# A nanobody against terminase, substitution by substitution

Our target is terminase: MAKKKIPTVDTIKKRTIEDMESLGVYKKEYRDLIDIYADTYYSYLTAQKEFEEGGRQFETMTAAGNPKKSGIVDSIEKLRKDIIAYSDRLCLSPKSLETVTAEKQNKSTLASVLSKLE

The starting nanobody, numbered sequentially along its chain: EVQLLESGGGEVQPGGSLRLSCAASGSIGIVLEQSWYRQAPGKQREWVSTISDLGSTEYAESVKGRFTISRDNAKNTLYLQMSSLRAEDTAVYYCARLYASDDYGLILLSYWGQGTLVTVKP

Backbone model:
């Protein structure tokens, strides 16, 4: 998380398409969902960064003086759930991958992910 | 590569307690969720508990109030504190991690441990 600059929405979109093509699951019908997914993922990364830089404040006060979950925490939790749901629909989740056969490109993608160890 | 190694299983009397650990080696991307699952003899694997990236927790109804999921990010370790154990808690317990990588878009990768057996003797 702290090792890399947050990629742009366009970069995430391009990488998502590349991953889907290498897995053999890309279809033009997914274009709108891929856009939403890329926006959601970017928002998640941005919200996580804002949360950390803001001191990890989990609660704020209502006008009545009662504690409530901070808006940024609410956003991160919703964004995380949306990322998982969209990934399932795009055939990028562990369950979806078990039903899809991808050859050399998938192995190259996985090897690159695993090599992020410094 | 990520490897998950469970420990802490064993035999215990009803009403007893056990603490399971799951040490992770290696790292890829962002950890979205860490979870415990269990599989009793002759049954399908079932979800037990999840701790999110922010530390919020969820539990299966059957274990609420008896089990506590926690983590130690510095040790890269997930825990399950089990109390008030019952015969129906007998199962092989598995930890799992769900990763997302921003280098590859959002291919979600799931890693599982080998399992640790918990036996609650009648």

All structures and outcomes here are a model's predictions, plausible but never measured.

## CDR2 and the far end of CDR3

We began with S52E+D53N in the binder's CDR2: predicted binding went down against the starting design, our first reference. Ser52 had rested against the target's Arg80, while Asp53 formed a salt bridge with that arginine and hydrogen bonds to the target's Tyr44 and Gln48. The variant could not be placed reliably. Losing the charge at 53 or crowding position 52 could each have been responsible.

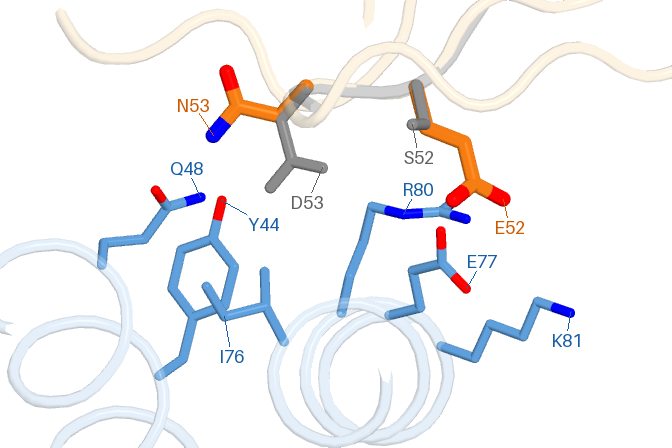
S52E+D53N laid onto the earlier pose near target Tyr44, Gln48 and Arg80, with old side chains gray, new ones orange and target residues blue. Each close-up shows one of several predicted models, with close polar atoms joined by dashes; a bond that most other predictions lack is treated as absent in the text.

With L109I swapped into CDR3, the nanobody ended up a weaker predicted binder. Leu109 had no steady partner on the target, and the variant's position was uncertain, so the contacts did not explain the loss.

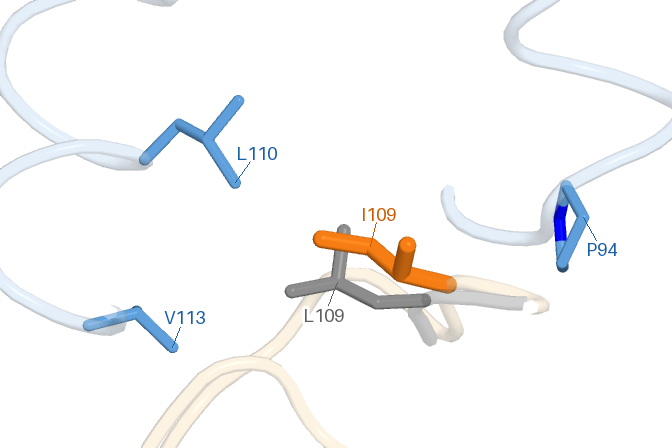
L109I laid onto the earlier pose, near target Pro94, Leu110 and Val113.

The outcome of S52G for modelled engagement of the target was a large improvement. Glycine only grazed the target's Arg80, but the binder's Glu33, in CDR1, now lay against that arginine in addition to pairing with its charge. Removing the serine side chain may have made room for a closer fit. This variant became the reference.

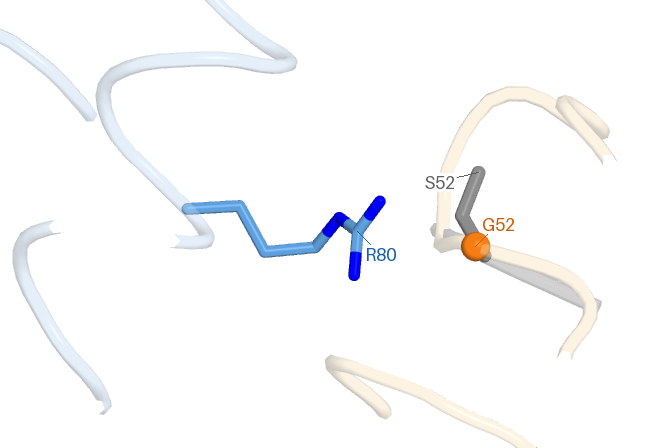
S52G beside target Arg80.

Next, D53I+L109I on the binder: predicted binding fell far below the reference, and no dependable pose emerged. Leu109 had merely brushed the target's Pro94, whereas Asp53 had held the target's Tyr44, Gln48 and Arg80. An isoleucine side chain offers neither hydrogen bonds nor charge, which made position 53 a natural suspect, although L109I had already hurt on its own.

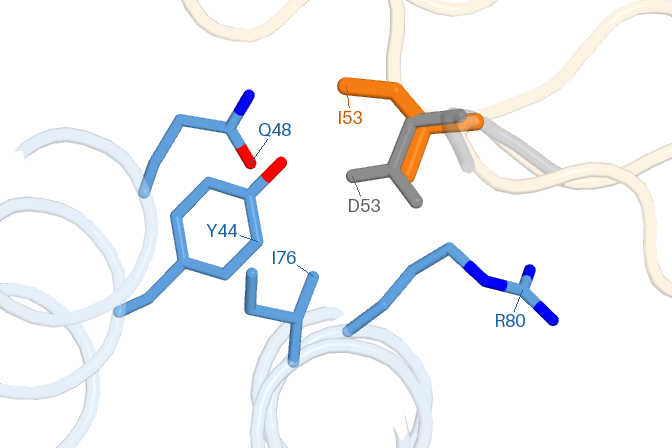
D53I among target Tyr44, Gln48, Ile76 and Arg80.

## CDR3 near the target's Tyr37, Tyr41 and Ile84

Swapping in L106M+Y111A left a binder expected to be weaker. In the reference, Leu106 lay against the target's Ile12 and Arg15. Methionine instead met the target's Tyr41 and made a backbone hydrogen bond to its Tyr37. Alanine gave up Tyr111's faint contact with the target's Leu117, and the whole pose moved, so neither substitution could be singled out.

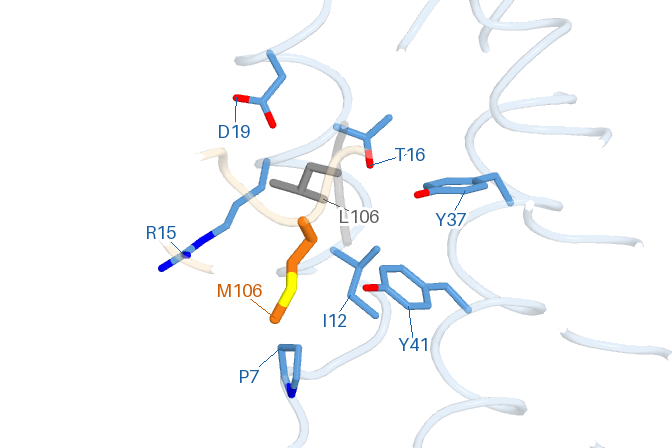
L106M with target Ile12, Arg15, Tyr37 and Tyr41.

For L106Y+S110N, the computed outcome was improved engagement. Tyr106 kept the target's Ile12 and Arg15, reached its Pro7 and Tyr41, and made a backbone hydrogen bond to its Tyr37. Asn110 sat against the target's Pro94 as serine had, while the binder's Leu108 lost a backbone hydrogen bond with the target's Leu92. The broad aromatic ring plausibly filled this patch better, though the substitutions arrived together. Both were carried into the new reference.

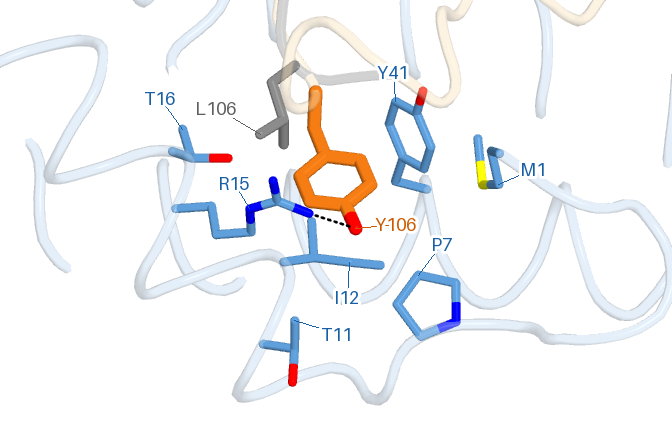
L106Y with target Pro7, Ile12, Arg15 and Tyr41.

Then Y106N on the binder: predicted binding dropped steeply, with no trustworthy placement. Here position 106 changed alone, so the tyrosine evidently mattered in the model. Small, polar asparagine probably could not span the target surface from Pro7 and Ile12 across to Tyr41.

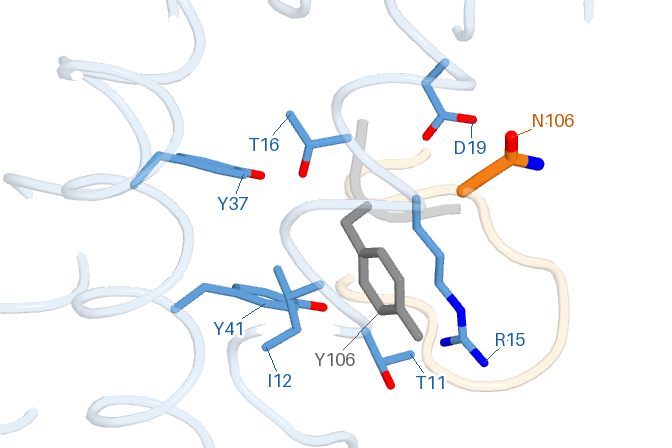
Y106N near target Ile12, Arg15, Tyr37 and Tyr41.

With L98M swapped in near the start of CDR3, the nanobody was predicted to bind much like the reference. Both side chains leaned on the target's Ile84, suggesting that either hydrophobic residue could serve. The binder's Glu33 lost its close packing with the target's Arg80, at no evident net cost. The reference kept Leu98.

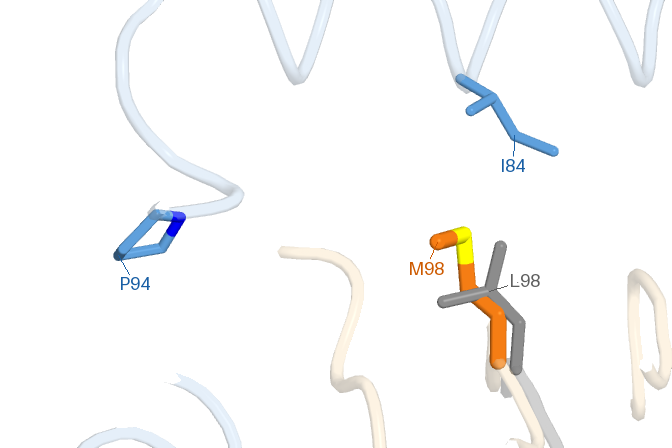
L98M beside target Ile84 and Pro94.

The outcome of D53L+Y106L for modelled engagement was a large loss, and the complex could not be resolved with confidence. Leucine at 53 could not reproduce aspartate's polar bonds to the target's Tyr44, Gln48 and Arg80. Leucine at 106 lacked the ring of the tyrosine that had reached the target's Pro7 and Tyr41. Both changes may have contributed.

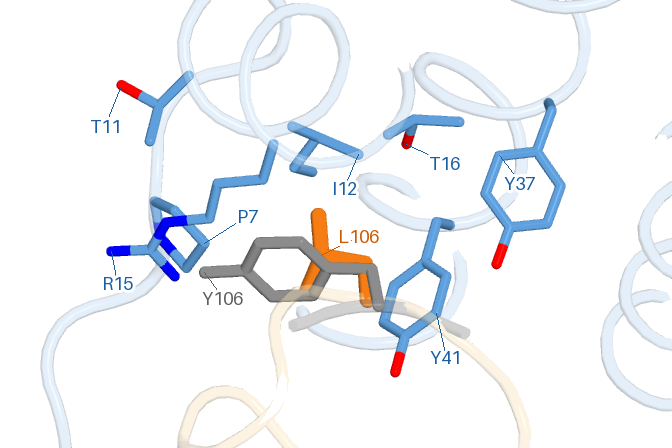
Y106L with target Pro7, Ile12, Arg15 and Tyr41.

## Along the CDR3 loop

D103S on the binder: predicted binding went up. Neither aspartate nor serine held a steady contact with the target, and the pose shifted, so local contacts offered no explanation. Ser103 joined the reference.

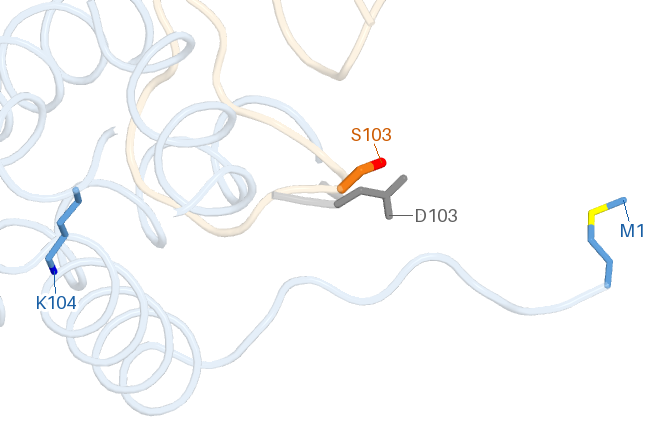
D103S with target Met1 and Lys104.

Swapping in D102P gave about the same expected binding as the reference. Asp102 had no lasting partner, and proline only skimmed the target's Tyr41 and Leu45. The loop apparently tolerated both a stiffer backbone and the loss of a charge here. Asp102 stayed.

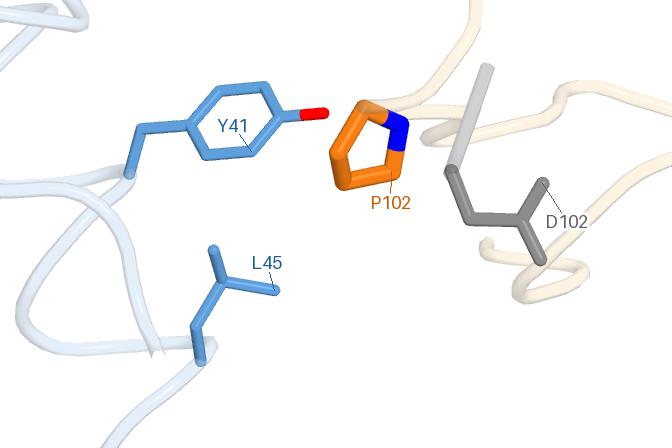
D102P near target Tyr41 and Leu45.

For Y111R, the outcome was a large loss in computed engagement. Tyr111 had made no consistent target contact, and arginine scarcely reached the target's Val113. Yet the pose moved, and the binder's Ile107 came away from the target's Asp19. One reading is that the tyrosine supported the shape of CDR3, which would also fit the earlier loss with the variant containing Y111A.

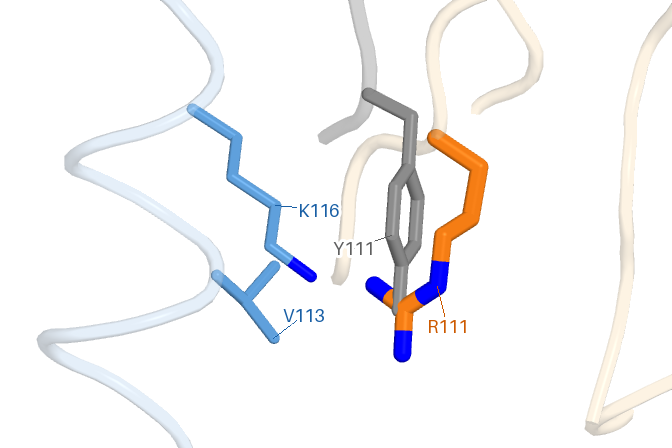
Y111R near target Val113 and Lys116.

Then I107F+N110E on the binder: predicted binding was far down. Ile107 had nestled against the target's Asp19 and Leu92, but in a shifted pose phenylalanine met its Lys4, Ile6, Leu45, Gln48 and Lys49. Asn110 had by now no steady partner, whereas glutamate formed a salt bridge with the target's Lys5 and a backbone hydrogen bond with its Lys3. These attractive-looking contacts apparently did not repay the loss of the earlier arrangement.

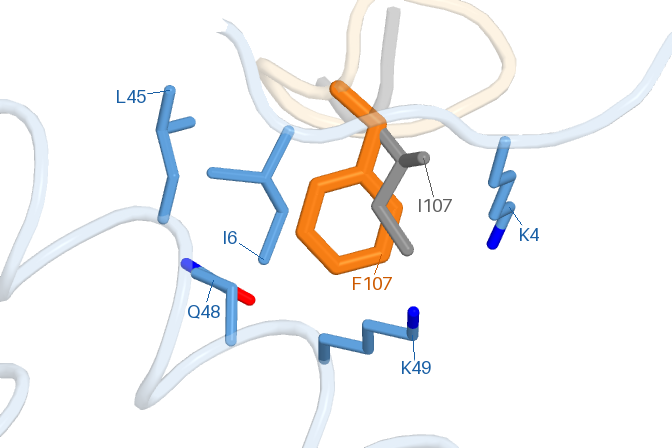
I107F, with the old binder laid onto the new pose, near target Lys4, Ile6, Leu45, Gln48 and Lys49.

With L108H swapped in, the nanobody ended up a far weaker predicted binder. Leu108 had fitted against Ile83, Ile84 and Ser87 on a target helix, and the variant found no convincing position. A polar imidazole ring was probably a poor match for that largely hydrophobic surface.

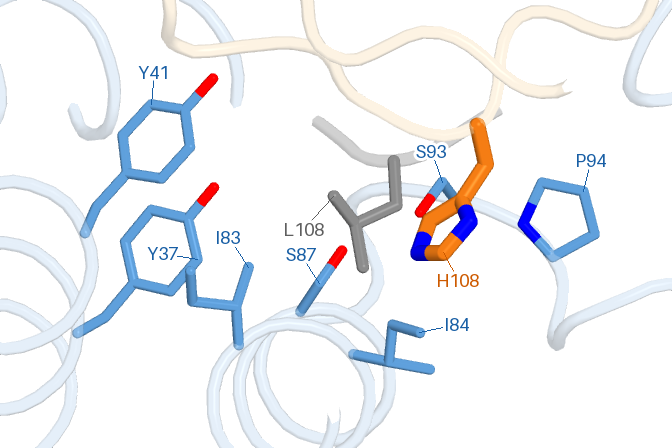
L108H with target Ile83, Ile84 and Ser87.

The outcome of S101N+Y104W for modelled engagement was a severe loss. Ser101 had only lightly touched the target's Tyr41, and Tyr104 its Arg15, Asp19 and Lys116. Both replacements were larger and might have crowded the loop, but without a reliable structure the cause remained open.

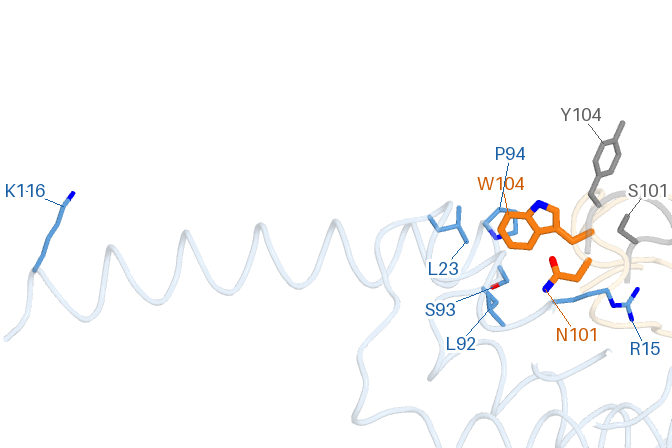
S101N+Y104W near target Arg15, Leu23, Leu92 and Lys116.

## CDR2 near the target's Phe51 and Phe58

L54F on the binder: predicted binding went down. Leu54 had sat in a hydrophobic cluster formed by the target's Phe51, Phe58, Val73 and Ile76. Phenylalanine kept those partners and added the target's Glu77, while the binder's Tyr104 picked up the target's Thr109. The added contacts did not account for a loss, and perhaps leucine's shape simply suited the cluster better.

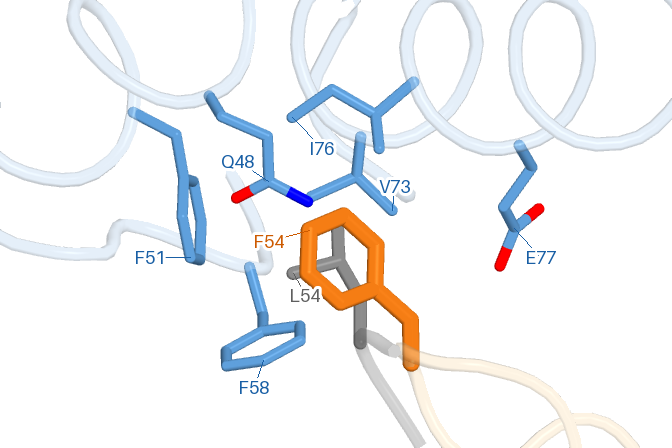
L54F among target Phe51, Phe58, Val73, Ile76 and Glu77.

## The interface as a whole

The best variant carried S52G+D103S+L106Y+S110N. It had a confidently modelled interface and was predicted to bind far better than the starting design.

Its sequence: EVQLLESGGGEVQPGGSLRLSCAASGSIGIVLEQSWYRQAPGKQREWVSTIGDLGSTEYAESVKGRFTISRDNAKNTLYLQMSSLRAEDTAVYYCARLYASDSYGYILLNYWGQGTLVTVKP

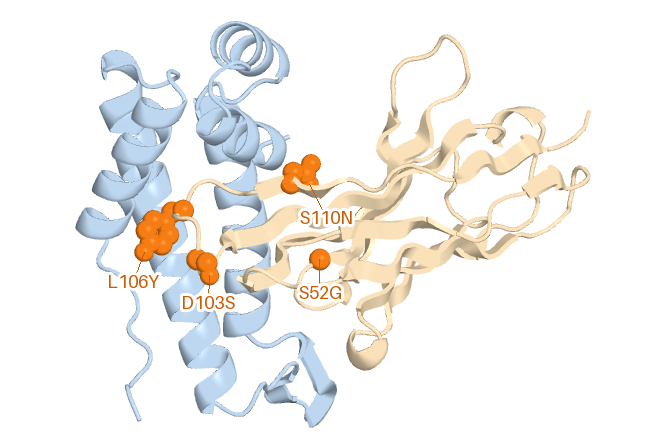
The whole final complex, with the target pale blue, the binder pale orange and side chains that differ from the start as orange spheres.

So what did this target want? In CDR2, the predictions favored glycine at 52, aspartate at 53 to bond with the target's Tyr44, Gln48 and Arg80, and leucine at 54 for the hydrophobic cluster. Around them, the binder's Ile30 and Leu32 covered the target's Tyr44, binder Glu33 and Ser56 engaged target Arg80, and binder Glu58 paired with target Lys81, although these positions were never varied.

In CDR3, they favored tyrosine at 106, spanning the target's Pro7, Ile12, Arg15 and Tyr41, and aliphatic side chains at 98 and 108 against its Ile84. They also supported serine at 103 and keeping Ile107, Leu109 and Tyr111, with the caveat that Ile107, like Asn110, was only ever changed in a pair.

The predictions argued against asparagine at 106, histidine at 108, arginine at 111, phenylalanine at 54 and enlarging 101 and 104 together. Every pair of substitutions that removed the binder's Asp53 also fared worse, and extra contacts alone were no guarantee of stronger predicted binding.